# Reshaping a minibinder against a thioredoxin-family protein

The binder covers a surface of the Scopulibacillus thiol-disulfide isomerase/thioredoxin made up of a loop carrying proline, phenylalanine and cysteine, a short helical stretch, and a second loop carrying histidine. The 77-residue binder meets it mainly through its first two helices. All structures and effects here are computed, not measured, and real binding may differ.

Target: MKELSEHHFEASKADRDAALFFISPFCGTCQLAEKMLKVAVMTINPDLNVYKCRVSEWQRKVKDLRIHSVPCLVILQHGEVKDILYAFESVPKLCKVLGNFT

Starting binder: MSEEEYVRVMIRFVRREIESVEKAIESGDVNKSPFLEDYREALEELGYEGEGEIEEPDLRKLLEKLKEKLEELEARQ

Every replacement is made in the binder and judged against the current lead, initially the starting sequence.

## 1. Val9Glu + Tyr39Gly

Val9, in helix 1, rests against target His68, and Tyr39, in helix 2, against target Phe26. Together the replacements are predicted to weaken binding greatly, and no reliable complex emerges. Burying a charge or trading a ring for helix-destabilizing glycine could each be responsible.

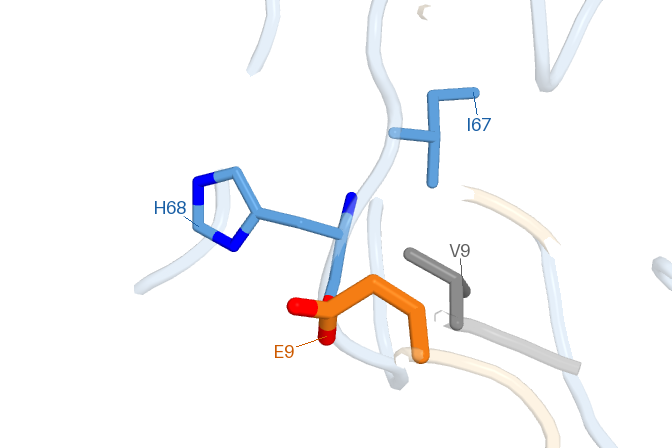
Val9Glu near target Ile67 and His68, with the old side chain gray, the new one orange and target residues blue. Each close-up shows one of several predicted models, with close polar atoms joined by dashes; a bond that most other predictions lack is treated as absent in the text.

## 2. Phe35Leu

Phe35, in helix 2, lies against target Phe26, Cys27, Gly28 and Gln31. The predicted effect is favorable, and this design becomes the current lead. Leucine keeps only Phe26 and Gln31, but binder Ser20 gains a hydrogen bond to the Phe26 backbone, and binder Ala42 reaches that residue. A smaller hydrophobic side chain probably lets its neighbors settle around the loop.

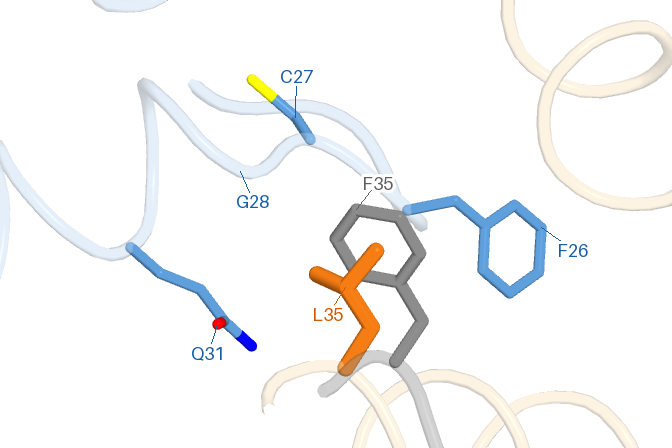
Phe35Leu with target Phe26, Cys27, Gly28 and Gln31.

## 3. Val14Tyr

Val14, in helix 1, has no consistent contact with the target. In the model, this mutant looks about even with the current lead and is not kept. Tyrosine only grazes target Ser56, apparently burying too little surface to matter.

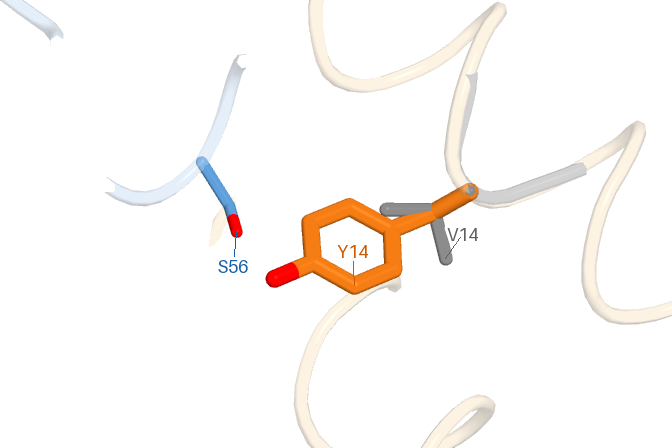
Val14Tyr near target Ser56.

## 4. Tyr6Trp

Tyr6, in helix 1, sits against target Gln59, Val62 and Lys63. The variant is a weaker predicted binder than the current lead. Tryptophan keeps Gln59 and Lys63 but loses Val62, suggesting that its larger ring fits this patch poorly.

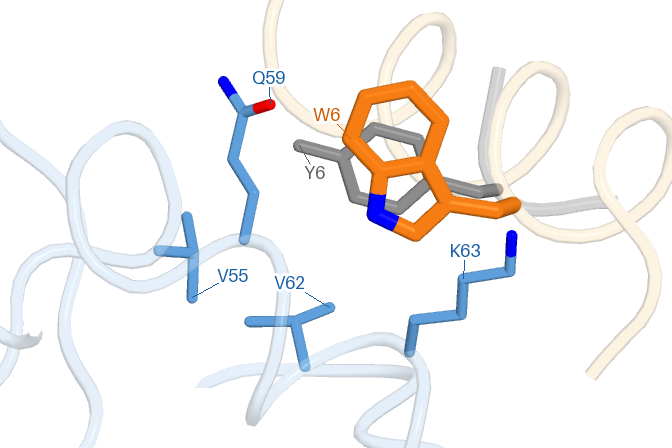
Tyr6Trp with target Val55, Gln59, Val62 and Lys63.

## 5. Glu3Ala + Val21Arg

In helix 1, binder Glu3 forms a salt bridge with target Lys63, and Val21 touches target Phe26. These replacements should make binding much weaker, and the model finds no dependable placement for the binder. The lost ion pair and the long, charged side chain beside Phe26 are both plausible causes.

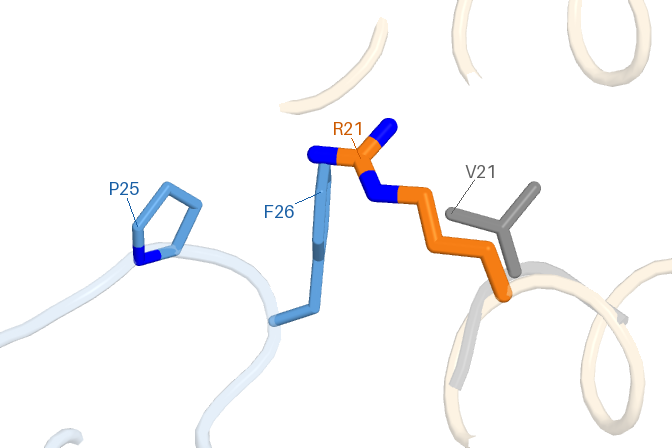
Val21Arg, laid onto the earlier design's pose, with target Pro25 and Phe26.

## 6. Glu41Arg

Glu41, in helix 2, forms a salt bridge with target Arg54 but lies near the like-charged target Glu3. The replacement leaves predicted binding essentially as it is and is not kept. Arginine pairs with target Glu3 and lies against Arg54, so the exchanged attraction and repulsion may cancel.

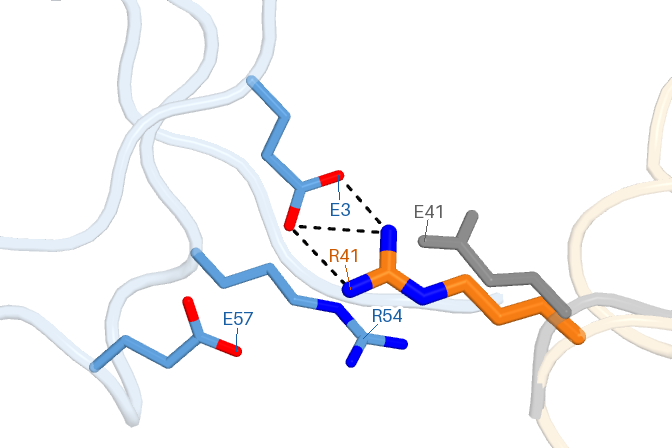
Glu41Arg with target Glu3, Arg54 and Glu57.

## 7. Val9Thr + Arg16Gln

In the current lead, Val9 brushes target Ile67 and His68, and Arg16, also in helix 1, brushes target Cys27. The computed effect is neutral, so neither replacement is retained. Threonine keeps valine's light contacts, while glutamine makes no steady one. Neither original side chain seems to contribute much.

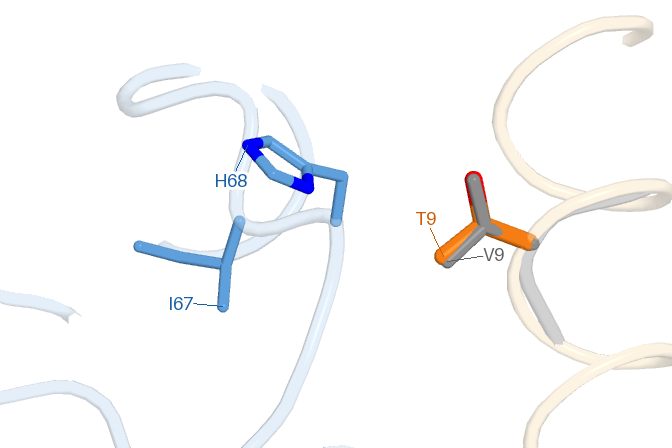
Val9Thr near target Ile67 and His68.

## 8. Phe13Tyr + Glu41Gln

Phe13, in helix 1, nestles against target Val55, Ser69 and Val70, while Glu41 pairs with target Arg54. This mutant looks like a large step backward in predicted binding. Tyrosine hydrogen-bonds to the Val70 backbone and glutamine to target Glu3, but the salt bridge disappears, as do Phe26 contacts from binder Val21 and Ala42 and the Ser20 hydrogen bond. The added hydroxyl may displace the binder, though neither replacement is tested alone.

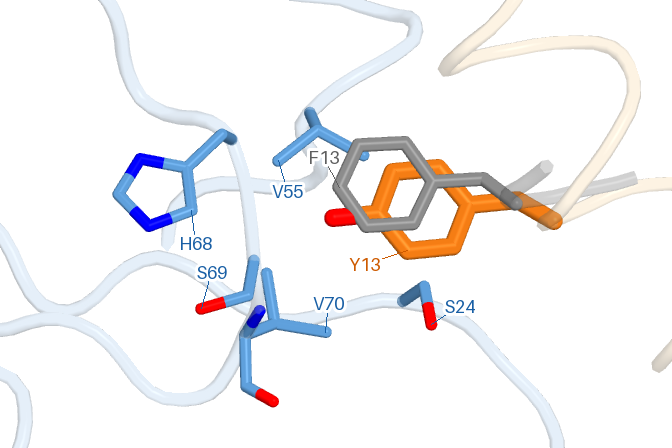
Phe13Tyr with target Ser24, Val55, His68, Ser69 and Val70.

## 9. Leu35Asp

Leu35 lies against target Phe26 and Gln31. The aspartate variant is predicted to bind far more weakly than the current lead. It still touches Phe26 and hydrogen-bonds to Gln31, but the binder's Ser20 hydrogen bond and Ala42 contact vanish. One new bond probably cannot repay the cost of stripping water from a carboxylate.

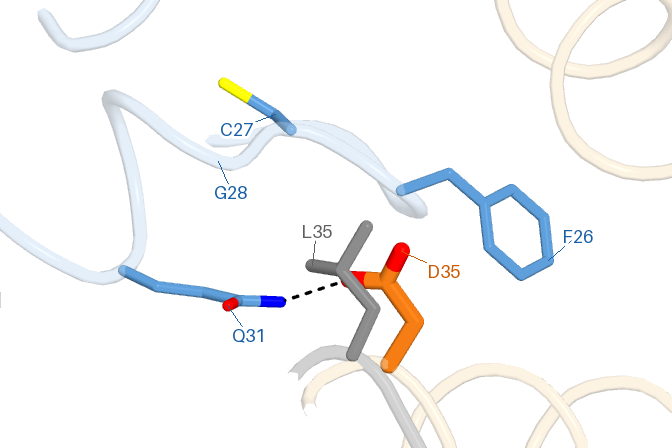
Leu35Asp with target Phe26, Cys27, Gly28 and Gln31.

## 10. Leu35Arg

Arginine now replaces the same leucine beside target Phe26 and Gln31. It is expected to make binding much weaker. Arginine touches Phe26 and hydrogen-bonds to its backbone, but the Gln31 contact and the bond from binder Ser20 are lost. The site appears to resist charge of either sign.

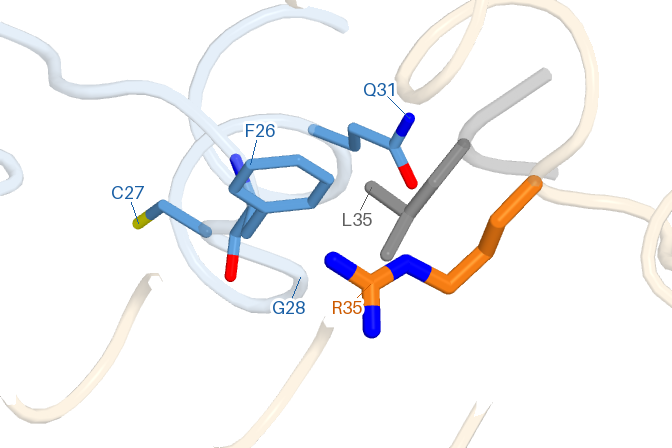
Leu35Arg with target Phe26, Cys27, Gly28 and Gln31.

## 11. Leu35Ala

This replacement shortens the side chain that meets target Phe26 and Gln31. It weakens predicted binding, though less than the charged residues do. Alanine scarcely reaches either partner. With phenylalanine also trailing leucine, the site seems to prefer a medium-sized hydrophobic group.

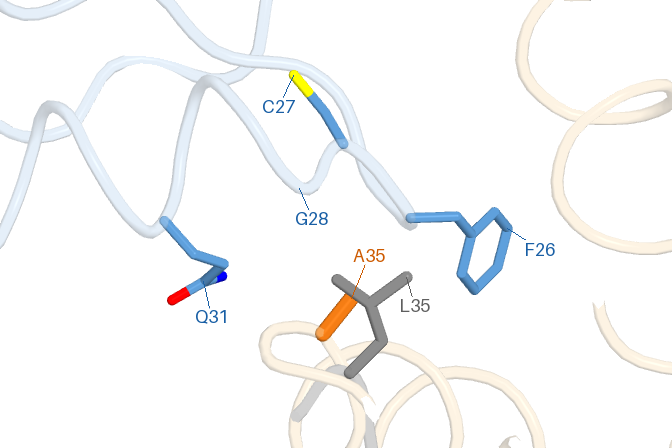
Leu35Ala with target Phe26, Cys27, Gly28 and Gln31.

## 12. Phe13Leu

The Phe13 ring contacts target Val55, Ser69 and Val70. The modelled effect is neutral, and phenylalanine stays. Of those partners, leucine holds only Val55, so nonpolar contact there may supply much of what this position offers.

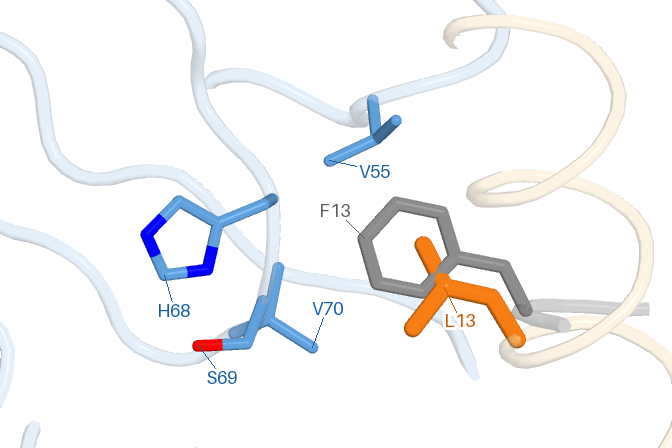
Phe13Leu with target Val55, His68, Ser69 and Val70.

## 13. Glu17His + Tyr39Asp

Glu17, in helix 1, lies along target Pro25 and Phe26, and Tyr39 also meets Phe26. In the prediction this mutant looks like a severe setback, with no trustworthy bound arrangement. Both designs that remove Tyr39 end this way, hinting that its ring matters, but each carries another replacement.

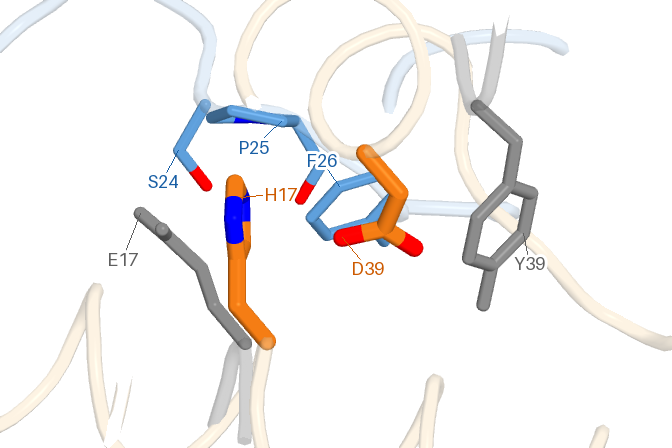
Glu17His + Tyr39Asp, laid onto the earlier design's pose, with target Ser24, Pro25 and Phe26.

## 14. Tyr6Phe + Glu41Arg

Tyr6 contacts target Gln59, Val62 and Lys63, and Glu41 sits between target Arg54 and Glu3. This variant is a stronger predicted binder and becomes the current lead, carrying both replacements forward. Phenylalanine keeps tyrosine's partners, and arginine pairs with target Glu3. Binder Glu5 gains target His68, while binder Met10 shifts from target Ser56 to Gln59.

Since Glu41Arg alone is neutral, the gain probably depends on Tyr6Phe, by itself or in combination. Removing the hydroxyl may let the ring seat more comfortably.

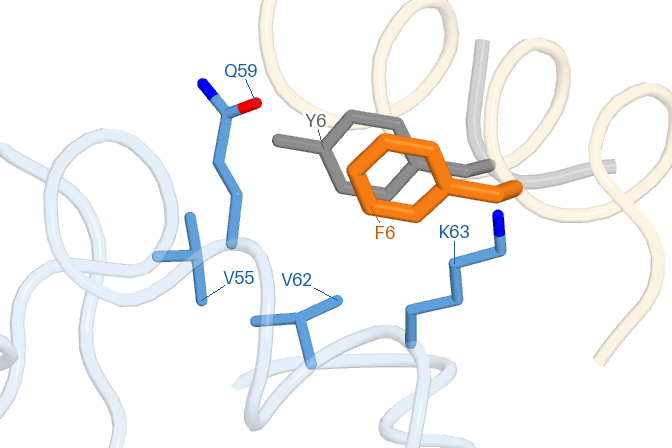
Tyr6Phe with target Val55, Gln59, Val62 and Lys63.

## 15. Glu17Gln + Leu36Ile

Glu17 rests on target Pro25 and Phe26, while Leu36, in helix 2, has no steady target partner. The pair should make binding weaker. Glutamine keeps those contacts and adds a hydrogen bond to target Ser24, and isoleucine stays off the target. However, the new Glu5 and Met10 contacts are lost. The binder may shift slightly, but the cause cannot be assigned to either replacement.

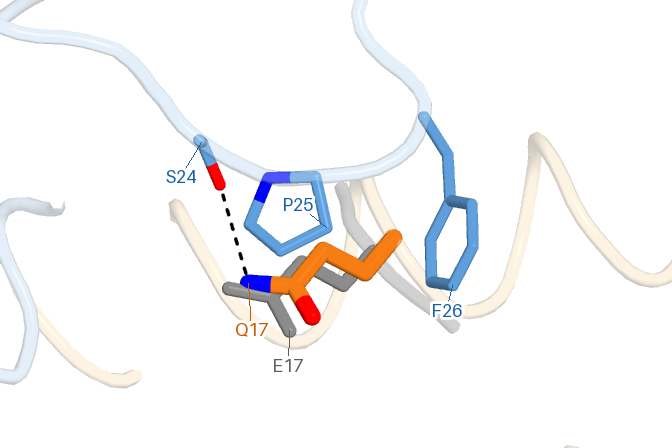
Glu17Gln with target Ser24, Pro25 and Phe26.

## 16. Val9Thr

In the current lead, Val9 sits against target His68. Threonine leaves predicted binding about the same and is not adopted. It lightly touches target Val62, Ile67 and His68, and its valine-like shape probably explains the tolerance.

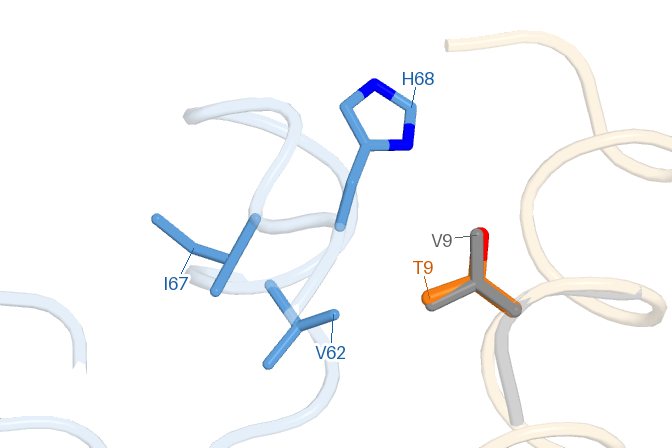
Val9Thr with target Val62, Ile67 and His68.

## 17. Val9Thr + Ser20Ala

Val9 meets target His68, while Ser20, in helix 1, touches target Phe26 and hydrogen-bonds to its backbone. The predicted effect is neutral, and the current lead stands. Threonine behaves as before, and alanine stays against Phe26 without the hydrogen bond. That bond therefore seems dispensable, and its loss in earlier designs may be only a sign of disturbed packing.

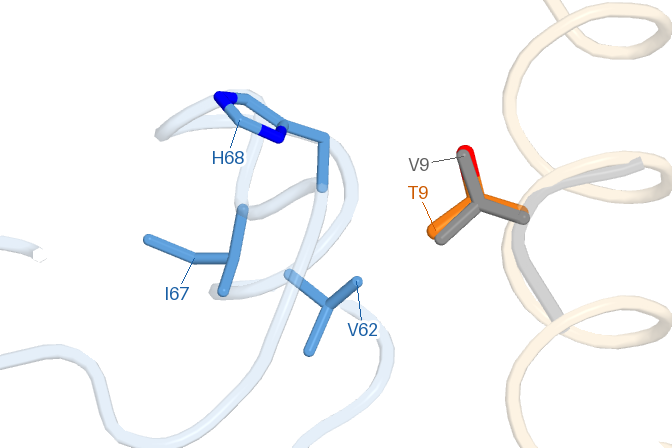
Val9Thr near target Val62, Ile67 and His68.

## 18. Phe6His + Val21Leu

Phe6 lies against target Gln59, Val62 and Lys63, and Val21 against target Phe26. The mutant looks like a step backward in computed binding. Histidine hydrogen-bonds to Gln59 but loses Val62, as tryptophan does. Leu21 makes no steady target contact, and binder Leu62, in helix 3, also loses Phe26. Poorer nonpolar packing at either site could explain the decline.

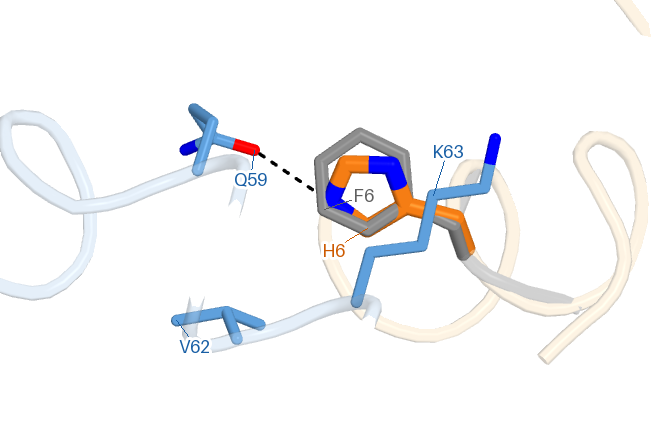
Phe6His with target Gln59, Val62 and Lys63.

## 19. Glu44Arg

Glu44, in helix 2, makes no lasting target contact. The variant is no different from the current lead in predicted binding and is not kept. Arginine also stays clear of the target, which probably explains why reversing the charge matters so little.

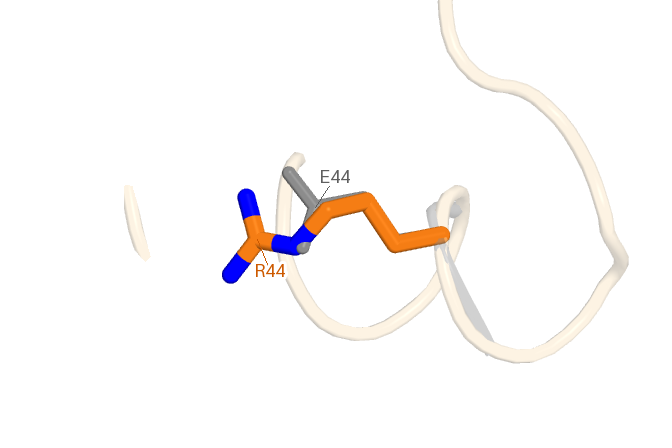
Glu44Arg, with no target residue close enough to be drawn.

## What the target wants from a binder

Design 14 is the best overall, combining Tyr6Phe + Phe35Leu + Glu41Arg. It is predicted to bind better than the starting sequence, with a confidently modelled interface.

Final binder: MSEEEFVRVMIRFVRREIESVEKAIESGDVNKSPLLEDYRRALEELGYEGEGEIEEPDLRKLLEKLKEKLEELEARQ

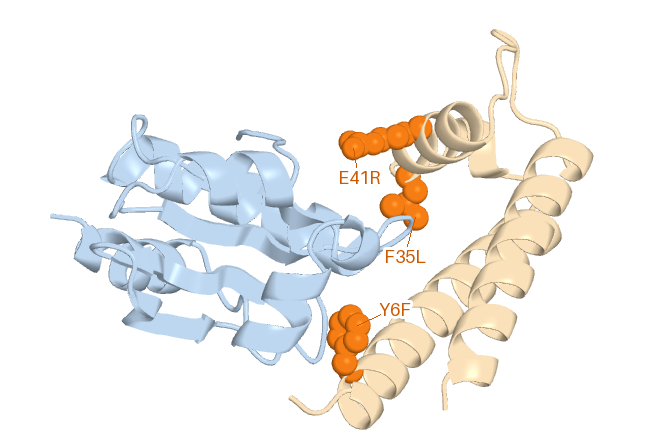
The final complex, with the target pale blue, the binder pale orange and side chains that differ from the start shown as orange spheres.

The predictions favor a snug, largely nonpolar enclosure of target Phe26, formed by binder positions 17, 20, 21, 35, 38, 39, 42 and 62. Position 35 does best with leucine, while phenylalanine seems too large and alanine too small. Glu17, Val21 and Tyr39 are prudent to keep, although the evidence comes only from paired replacements.

Along helix 1, the predictions favor phenylalanine at position 6, reaching target Val62, and phenylalanine or leucine at 13, against target Val55. Position 9 accepts valine or threonine. Binder Glu3 and Glu45 supply salt bridges to target Lys63 and Arg54, though neither is tested alone. Position 41 tolerates either charge, and the replacements at 14, 16 and 44 appear to matter little.

The predictions argue against charge at position 35, tryptophan at 6, and giving up close nonpolar packing for an extra hydrogen bond.